Side-chain edits in a minibinder against a PaaI family thioesterase

The target was a PaaI family thioesterase from Burkholderiales, possibly a single domain of the protein. Its binding site spanned helices, strands and loops, including a proline-rich tail, and the binder was a helical protein of 92 residues. All structures and outcomes below were computed, and none was measured in an experiment.

Target sequence: MTPITPTTAAPASDTPLNRYLPPGPMLDTLGGAQVLSIDPEAGVVRVAFTARPEFCHTNGTIVQGGFVTAWLDFAMAFATMNRTGGASNVATLEIKVSFFERVGPGQVVVEGRVRRLGKRVAFLEASLFTEGDRLAATATSTAMLVPLQPPAAPA

Starting binder sequence: SDLSKSDLKELLKLIKSQIKVTEKRVKDAEDDGDEEEAKRLKRLLEPLKGYREQLEKAIAIKINPALAEKLIVDMPAVERFMAYIDSGAANN

Computed backbone of the complex, before any changes:
């Protein structure tokens, strides 16, 4: 796979793509999310999170692995929701995370990708990058696709 | 919260991509003989195409503001639909 060169600077807060991810208590608790890109046809998304010191152990310096896992899982689900156009919800069945480097406070960029989309099951992957485009963790996941009833069209 | 013309075009590109993906999935379901899945996916195309039209109207008004007297735009409905599409990821 060709490496992607993620931005090392914080994304602009006014990007219109953030409207596709409205704020809510869960994402606020995870440090907020800023959408960097959405490619439904490729099934790929990129999302930035802010790792706050209260997510960290070791005197606020090392992000607890559960937050890293939550960020990776979110990106995979977000990719799937966009790849299916809201036709299916995502219920994670299994997630495996490989931790390569410690993550500190600051911005992280997570790329979520649909590797394979079946009728009822999706196979997903994600990569988490820290400052300097360093790959700090990856995940794979298997998720169930739960069909949804789309909302009514605007008048 | 007022979106620029270039912001609206970026959103329109995304909506068009969502339509293309959904049309392909409808075709695949039809080719597989899965009428229930095809019907379900077709129900999504109507709102997506409606939101495309709202974005197109909003862009037209940015180009020619006089059109605001003739075009009715419901951007909150587009924003609610896009939030609905992603709601599962936020709740997962």

The first mutant carried V21Q, in the binder's first helix, and its predicted affinity went down. Val21 had rested against the target's Pro40 and Glu41, whereas the glutamine version could not be placed reliably. A longer, polar side chain may fit poorly against the proline ring.

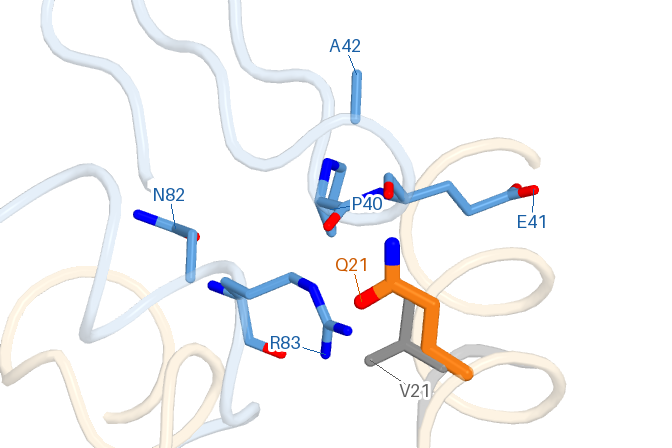
V21Q near the target's Pro40 and Glu41, with the old side chain gray, the new one orange and target residues blue. Throughout, dashed lines are the polar contacts of just the one model drawn; the text goes by what most predictions agree on, which may be fewer bonds.

Taken together, D7A and Y51H appeared to disfavor binding in the model. Asp7 of the first helix had touched the target's Pro16, and Tyr51 of the second had lain against its Pro154. Both replacements offered less surface to a proline, but with no dependable pose, neither could be singled out.

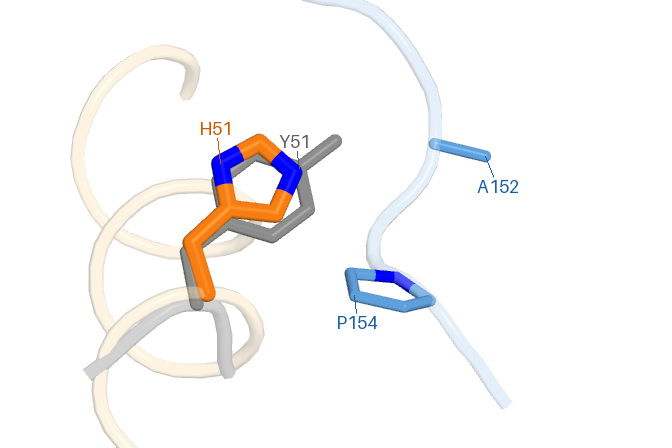
Y51H beside the target's Ala152 and Pro154.

The pair L3V and R43K was flagged for lower predicted affinity. Leu3, in the binder's opening loop, had leaned on the target's Arg19, while Arg43 of the second helix only grazed its Pro150. The mutant's position was uncertain; shorter reach at either site might have been responsible.

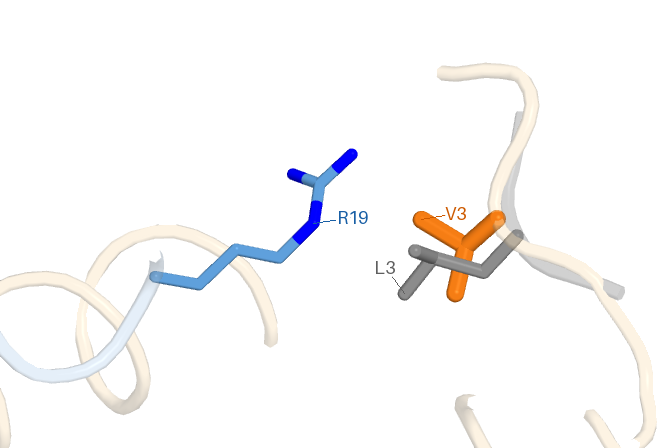
L3V beside the target's Arg19.

L14E came out a loser for predicted binding. Leu14, in the first helix, had nestled among the target's Tyr20, Ile38 and Pro40. No convincing complex emerged with glutamate, whose charge would probably be costly to bury among these largely nonpolar neighbors.

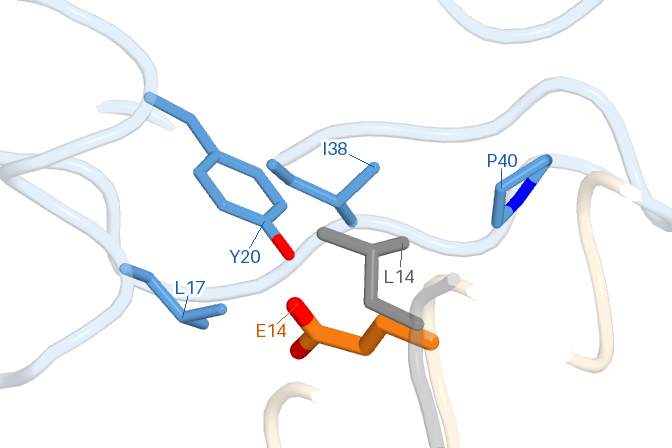
L14E among the target's Leu17, Tyr20, Ile38 and Pro40.

The L44D mutant was expected to bind less strongly than the best design so far, still the starting sequence. Leu44 of the second helix had covered the target's Ala87 and Pro150. Neither side chain can pair with a charge, which may explain why aspartate left the binding mode unresolved.

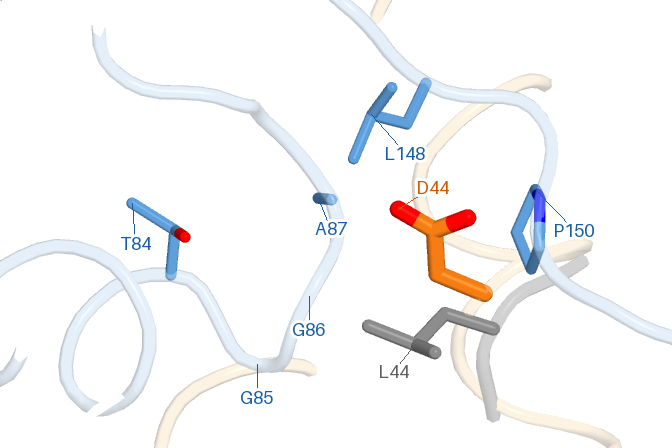
L44D near the target's Ala87, Leu148 and Pro150.

With I85E, in the fourth helix, predicted affinity fell. Ile85 had sat against the target's Gly86, and the mutant had no trustworthy placement. Glycine exposes the backbone, which a nonpolar group can presumably cover more cheaply than a carboxylate that must shed water.

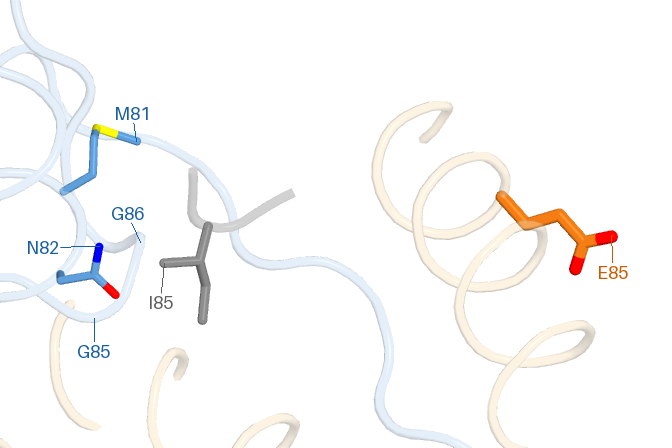
I85E near the target's Met81, Gly85 and Gly86.

As a pair, L14W and I15V appeared to work against modelled binding. Binder Leu14 had filled the space by the target's Tyr20, Ile38 and Pro40, while Ile15 just brushed that tyrosine. Tryptophan may have been too bulky, although the uncertain pose and the second edit left this unproven.

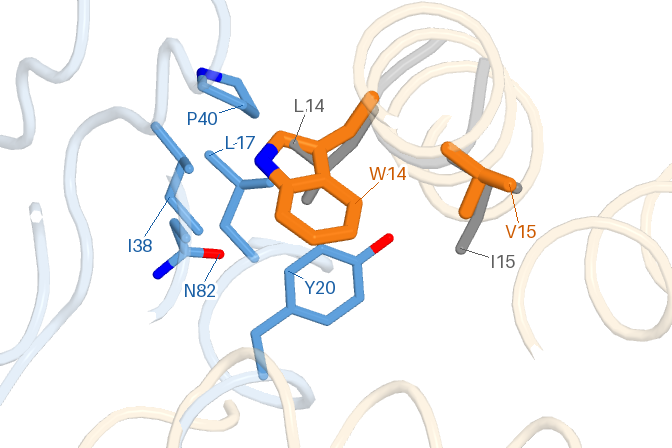
L14W and I15V near the target's Tyr20, Ile38 and Pro40.

K20R, in the first helix, registered a rise in predicted affinity and became the best design so far. Like lysine, arginine lay against the target's Glu41 and formed a salt bridge with it, perhaps helped by its broader charged group. Elsewhere, binder Tyr84 gained a hydrogen bond to the backbone of target Gly86, but the salt bridges from binder Asp34 and Glu79 and a hydrogen bond from Ser17 disappeared. The contacts alone did not clearly explain the gain.

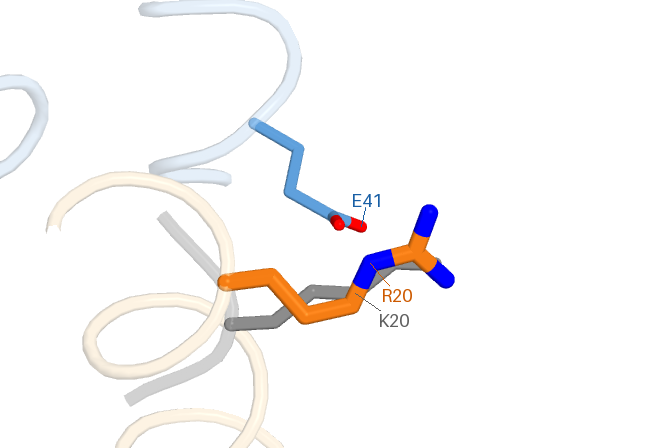
K20R beside the target's Glu41.

The combination of P47L and N92Q was a heavy loser in the predictions. Pro47 of the second helix had met the target's Ala153, and the binder's terminal Asn92 had met its Ala77 and Val90. Either larger replacement could have crowded its site, but no reliable structure was available to tell.

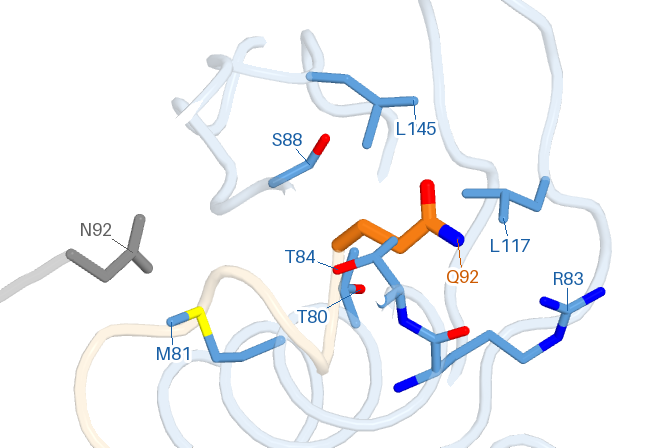
N92Q with the target's Thr80, Met81, Thr84 and Ser88.

A mutant bearing F81W and A89S, both in the fourth helix, was predicted to bind far less strongly than the best design so far. Phe81 had only skimmed the target's Gly85 and Pro151, and Ala89 had touched its Phe78. The pose became uncertain, possibly through added bulk at one position or a hydroxyl in nonpolar surroundings at the other.

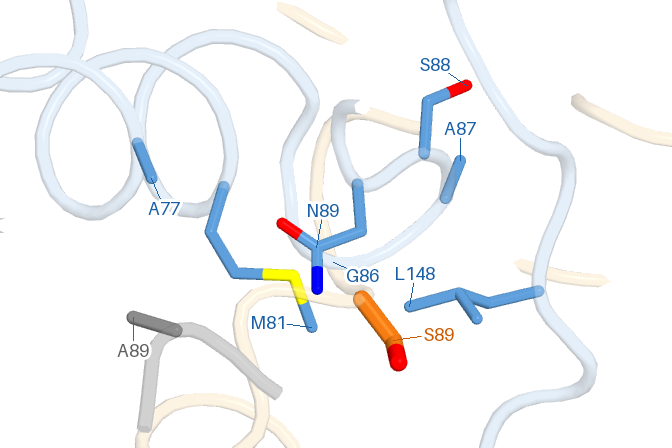
A89S near the target's Ala77, Met81 and Asn89.

Predicted affinity for L11A dropped sharply. Leu11 of the first helix had spanned the target's Pro16 and Tyr20, and the alanine mutant found no secure placement. A methyl group was probably too short to reach across this hydrophobic patch.

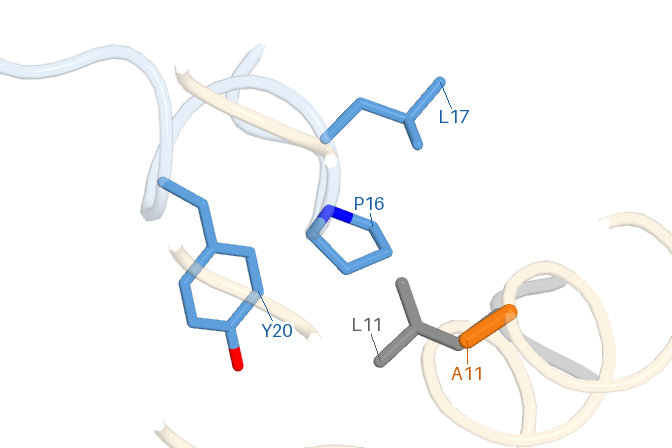
L11A beside the target's Pro16, Leu17 and Tyr20.

Together, V21H and R25N appeared to disfavor binding strongly in the calculation. In the first helix, Val21 had contacted the target's Pro40 and Glu41, and Arg25 its Thr84. The mutant could not be positioned with confidence. The result echoed V21Q, another larger and more polar substitute for valine, though shortening Arg25 may also have mattered.

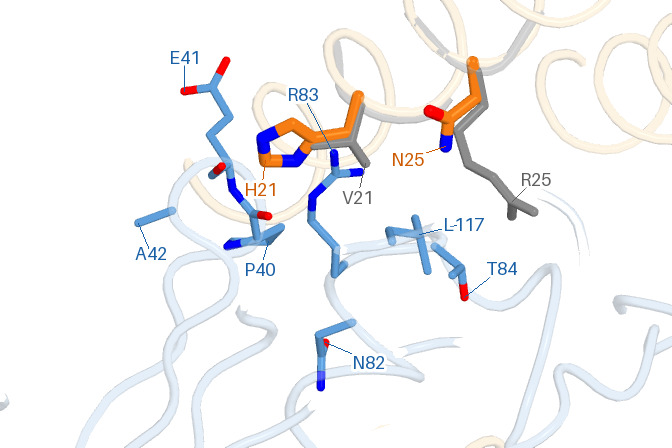
V21H and R25N near the target's Pro40, Glu41 and Thr84.

Q18Y, also in the first helix, showed a large rise in predicted affinity and joined K20R in the best design so far. Gln18 had touched the target's Pro40 and Gly85 and hydrogen-bonded to its Asn82. Tyrosine kept these interactions and pressed against Asn82 as well, suggesting that its ring filled the space better while its hydroxyl preserved the polar link. Binder Ser17 also regained its hydrogen bond to target Glu41, and binder Arg40 made one to the backbone of target Leu148.

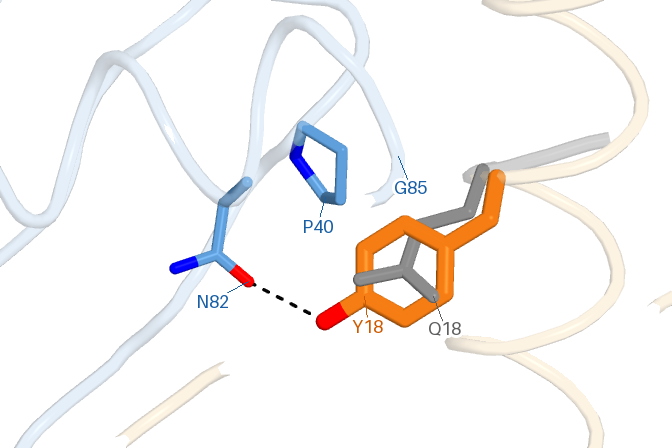
Q18Y among the target's Pro40, Asn82 and Gly85.

Q54N, in the second helix, lost by a wide margin in predicted binding. Gln54 had lain against the target's Pro154, which asparagine, one methylene shorter, scarcely reached. The bond from binder Arg40 to target Leu148 also vanished, although binder Arg25 gained one to the backbone of target Thr84. A looser hold on the tail was a plausible, if incomplete, explanation for so large a drop.

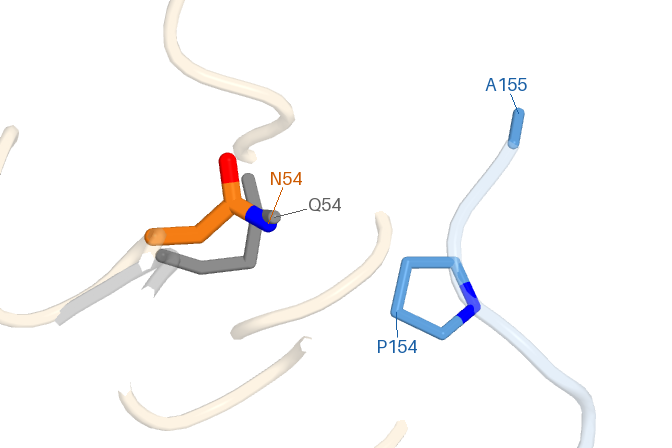
Q54N beside the target's Pro154 and Ala155.

The I85S mutant was expected to bind more weakly than the best design so far. Binder Ile85 had lightly touched the target's Phe78, Met81, Asn82, Gly85 and Gly86. Serine made no lasting contact, and the binder shifted, losing the hydrogen bond from its Tyr51 to the backbone of target Ala152. Together with I85E, this suggested a need for nonpolar bulk here.

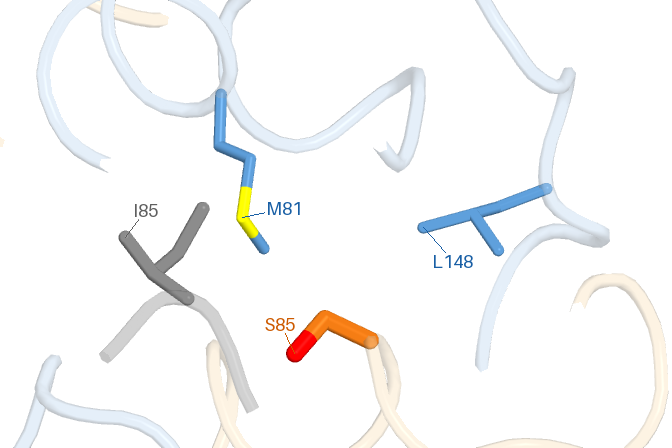
I85S near the target's Met81 and Leu148, with the old binder laid onto the new pose.

For L3N, predicted affinity fell steeply. Binder Leu3 had rested on the target's Arg19, but asparagine held no steady contact. The binder moved, parting its Leu11 from target Tyr20 and its Pro47 from target Ala153. Leucine may have anchored this end against the arginine's hydrocarbon stem, a reading consistent with the earlier mutant containing L3V.

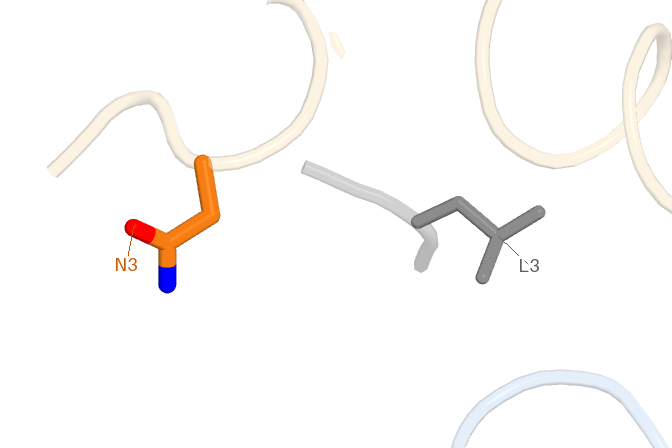
L3N, with the old binder laid onto the new pose and no target residue close enough to draw.

Taken together, P47A and D86F appeared to favor binding in the model, and both entered the best design so far. Ala47 kept proline's contact with target Ala153. In the fourth helix, Asp86 had touched the target's Tyr20, Leu21 and Phe78 and hydrogen-bonded to the Leu21 backbone. Phenylalanine gave up that bond but kept those neighbors and also reached the target's Leu17, Val35 and Ile38. Filling this hydrophobic pocket was a likely benefit, although neither edit was tested alone.

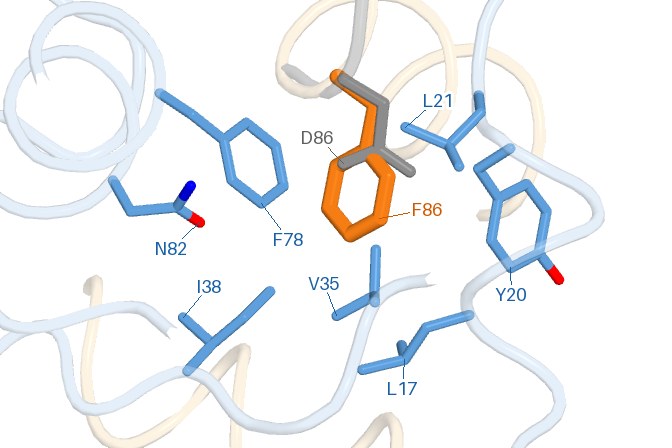
D86F among the target's Leu17, Tyr20, Leu21, Val35, Ile38 and Phe78.

L41E, in the second helix, left predicted affinity about level and was not kept. Leucine and glutamate both only grazed the target's Ala87. Neighboring binder Arg40 lost its packing on Ala87 and its bond to target Leu148, at little apparent cost, so this marginal position seemed to tolerate a charge.

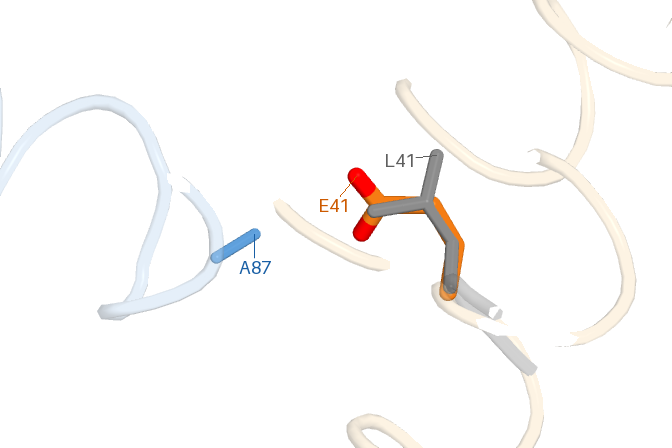
L41E beside the target's Ala87.

The best design overall combined Q18Y, K20R, P47A and D86F. It had a confidently modelled interface and was predicted to bind far better than the starting design.

Final binder sequence: SDLSKSDLKELLKLIKSYIRVTEKRVKDAEDDGDEEEAKRLKRLLEALKGYREQLEKAIAIKINPALAEKLIVDMPAVERFMAYIFSGAANN

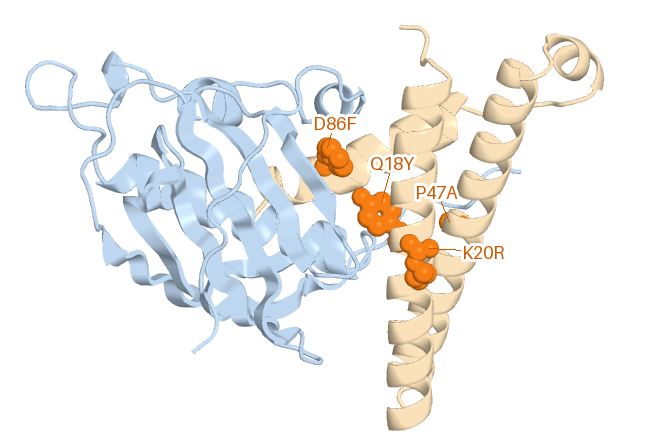
The final complex, with the target pale blue, the binder pale orange and side chains that differ from the start as orange spheres.

The predictions favored a binder that covered this target's nonpolar patches closely. In the first helix and the loop before it, that meant leucines at 3, 11 and 14 against the target's Arg19, Tyr20 and Ile38, respectively, and compact Val21 against its Pro40. Binder position 18 preferred tyrosine, which could both pack and bond to target Asn82, and position 20 preferred arginine opposite target Glu41. The target's tail was best met by Leu44 and the full reach of Gln54. In the fourth helix, the predictions favored nonpolar Ile85 and, on the evidence of a paired edit, Phe86 in the hydrophobic pocket with small Ala47 by the tail. They disfavored acidic side chains at binder positions 14, 44 and 85, polar replacements at 3, 21 and 85, and shortening at 11 and 54.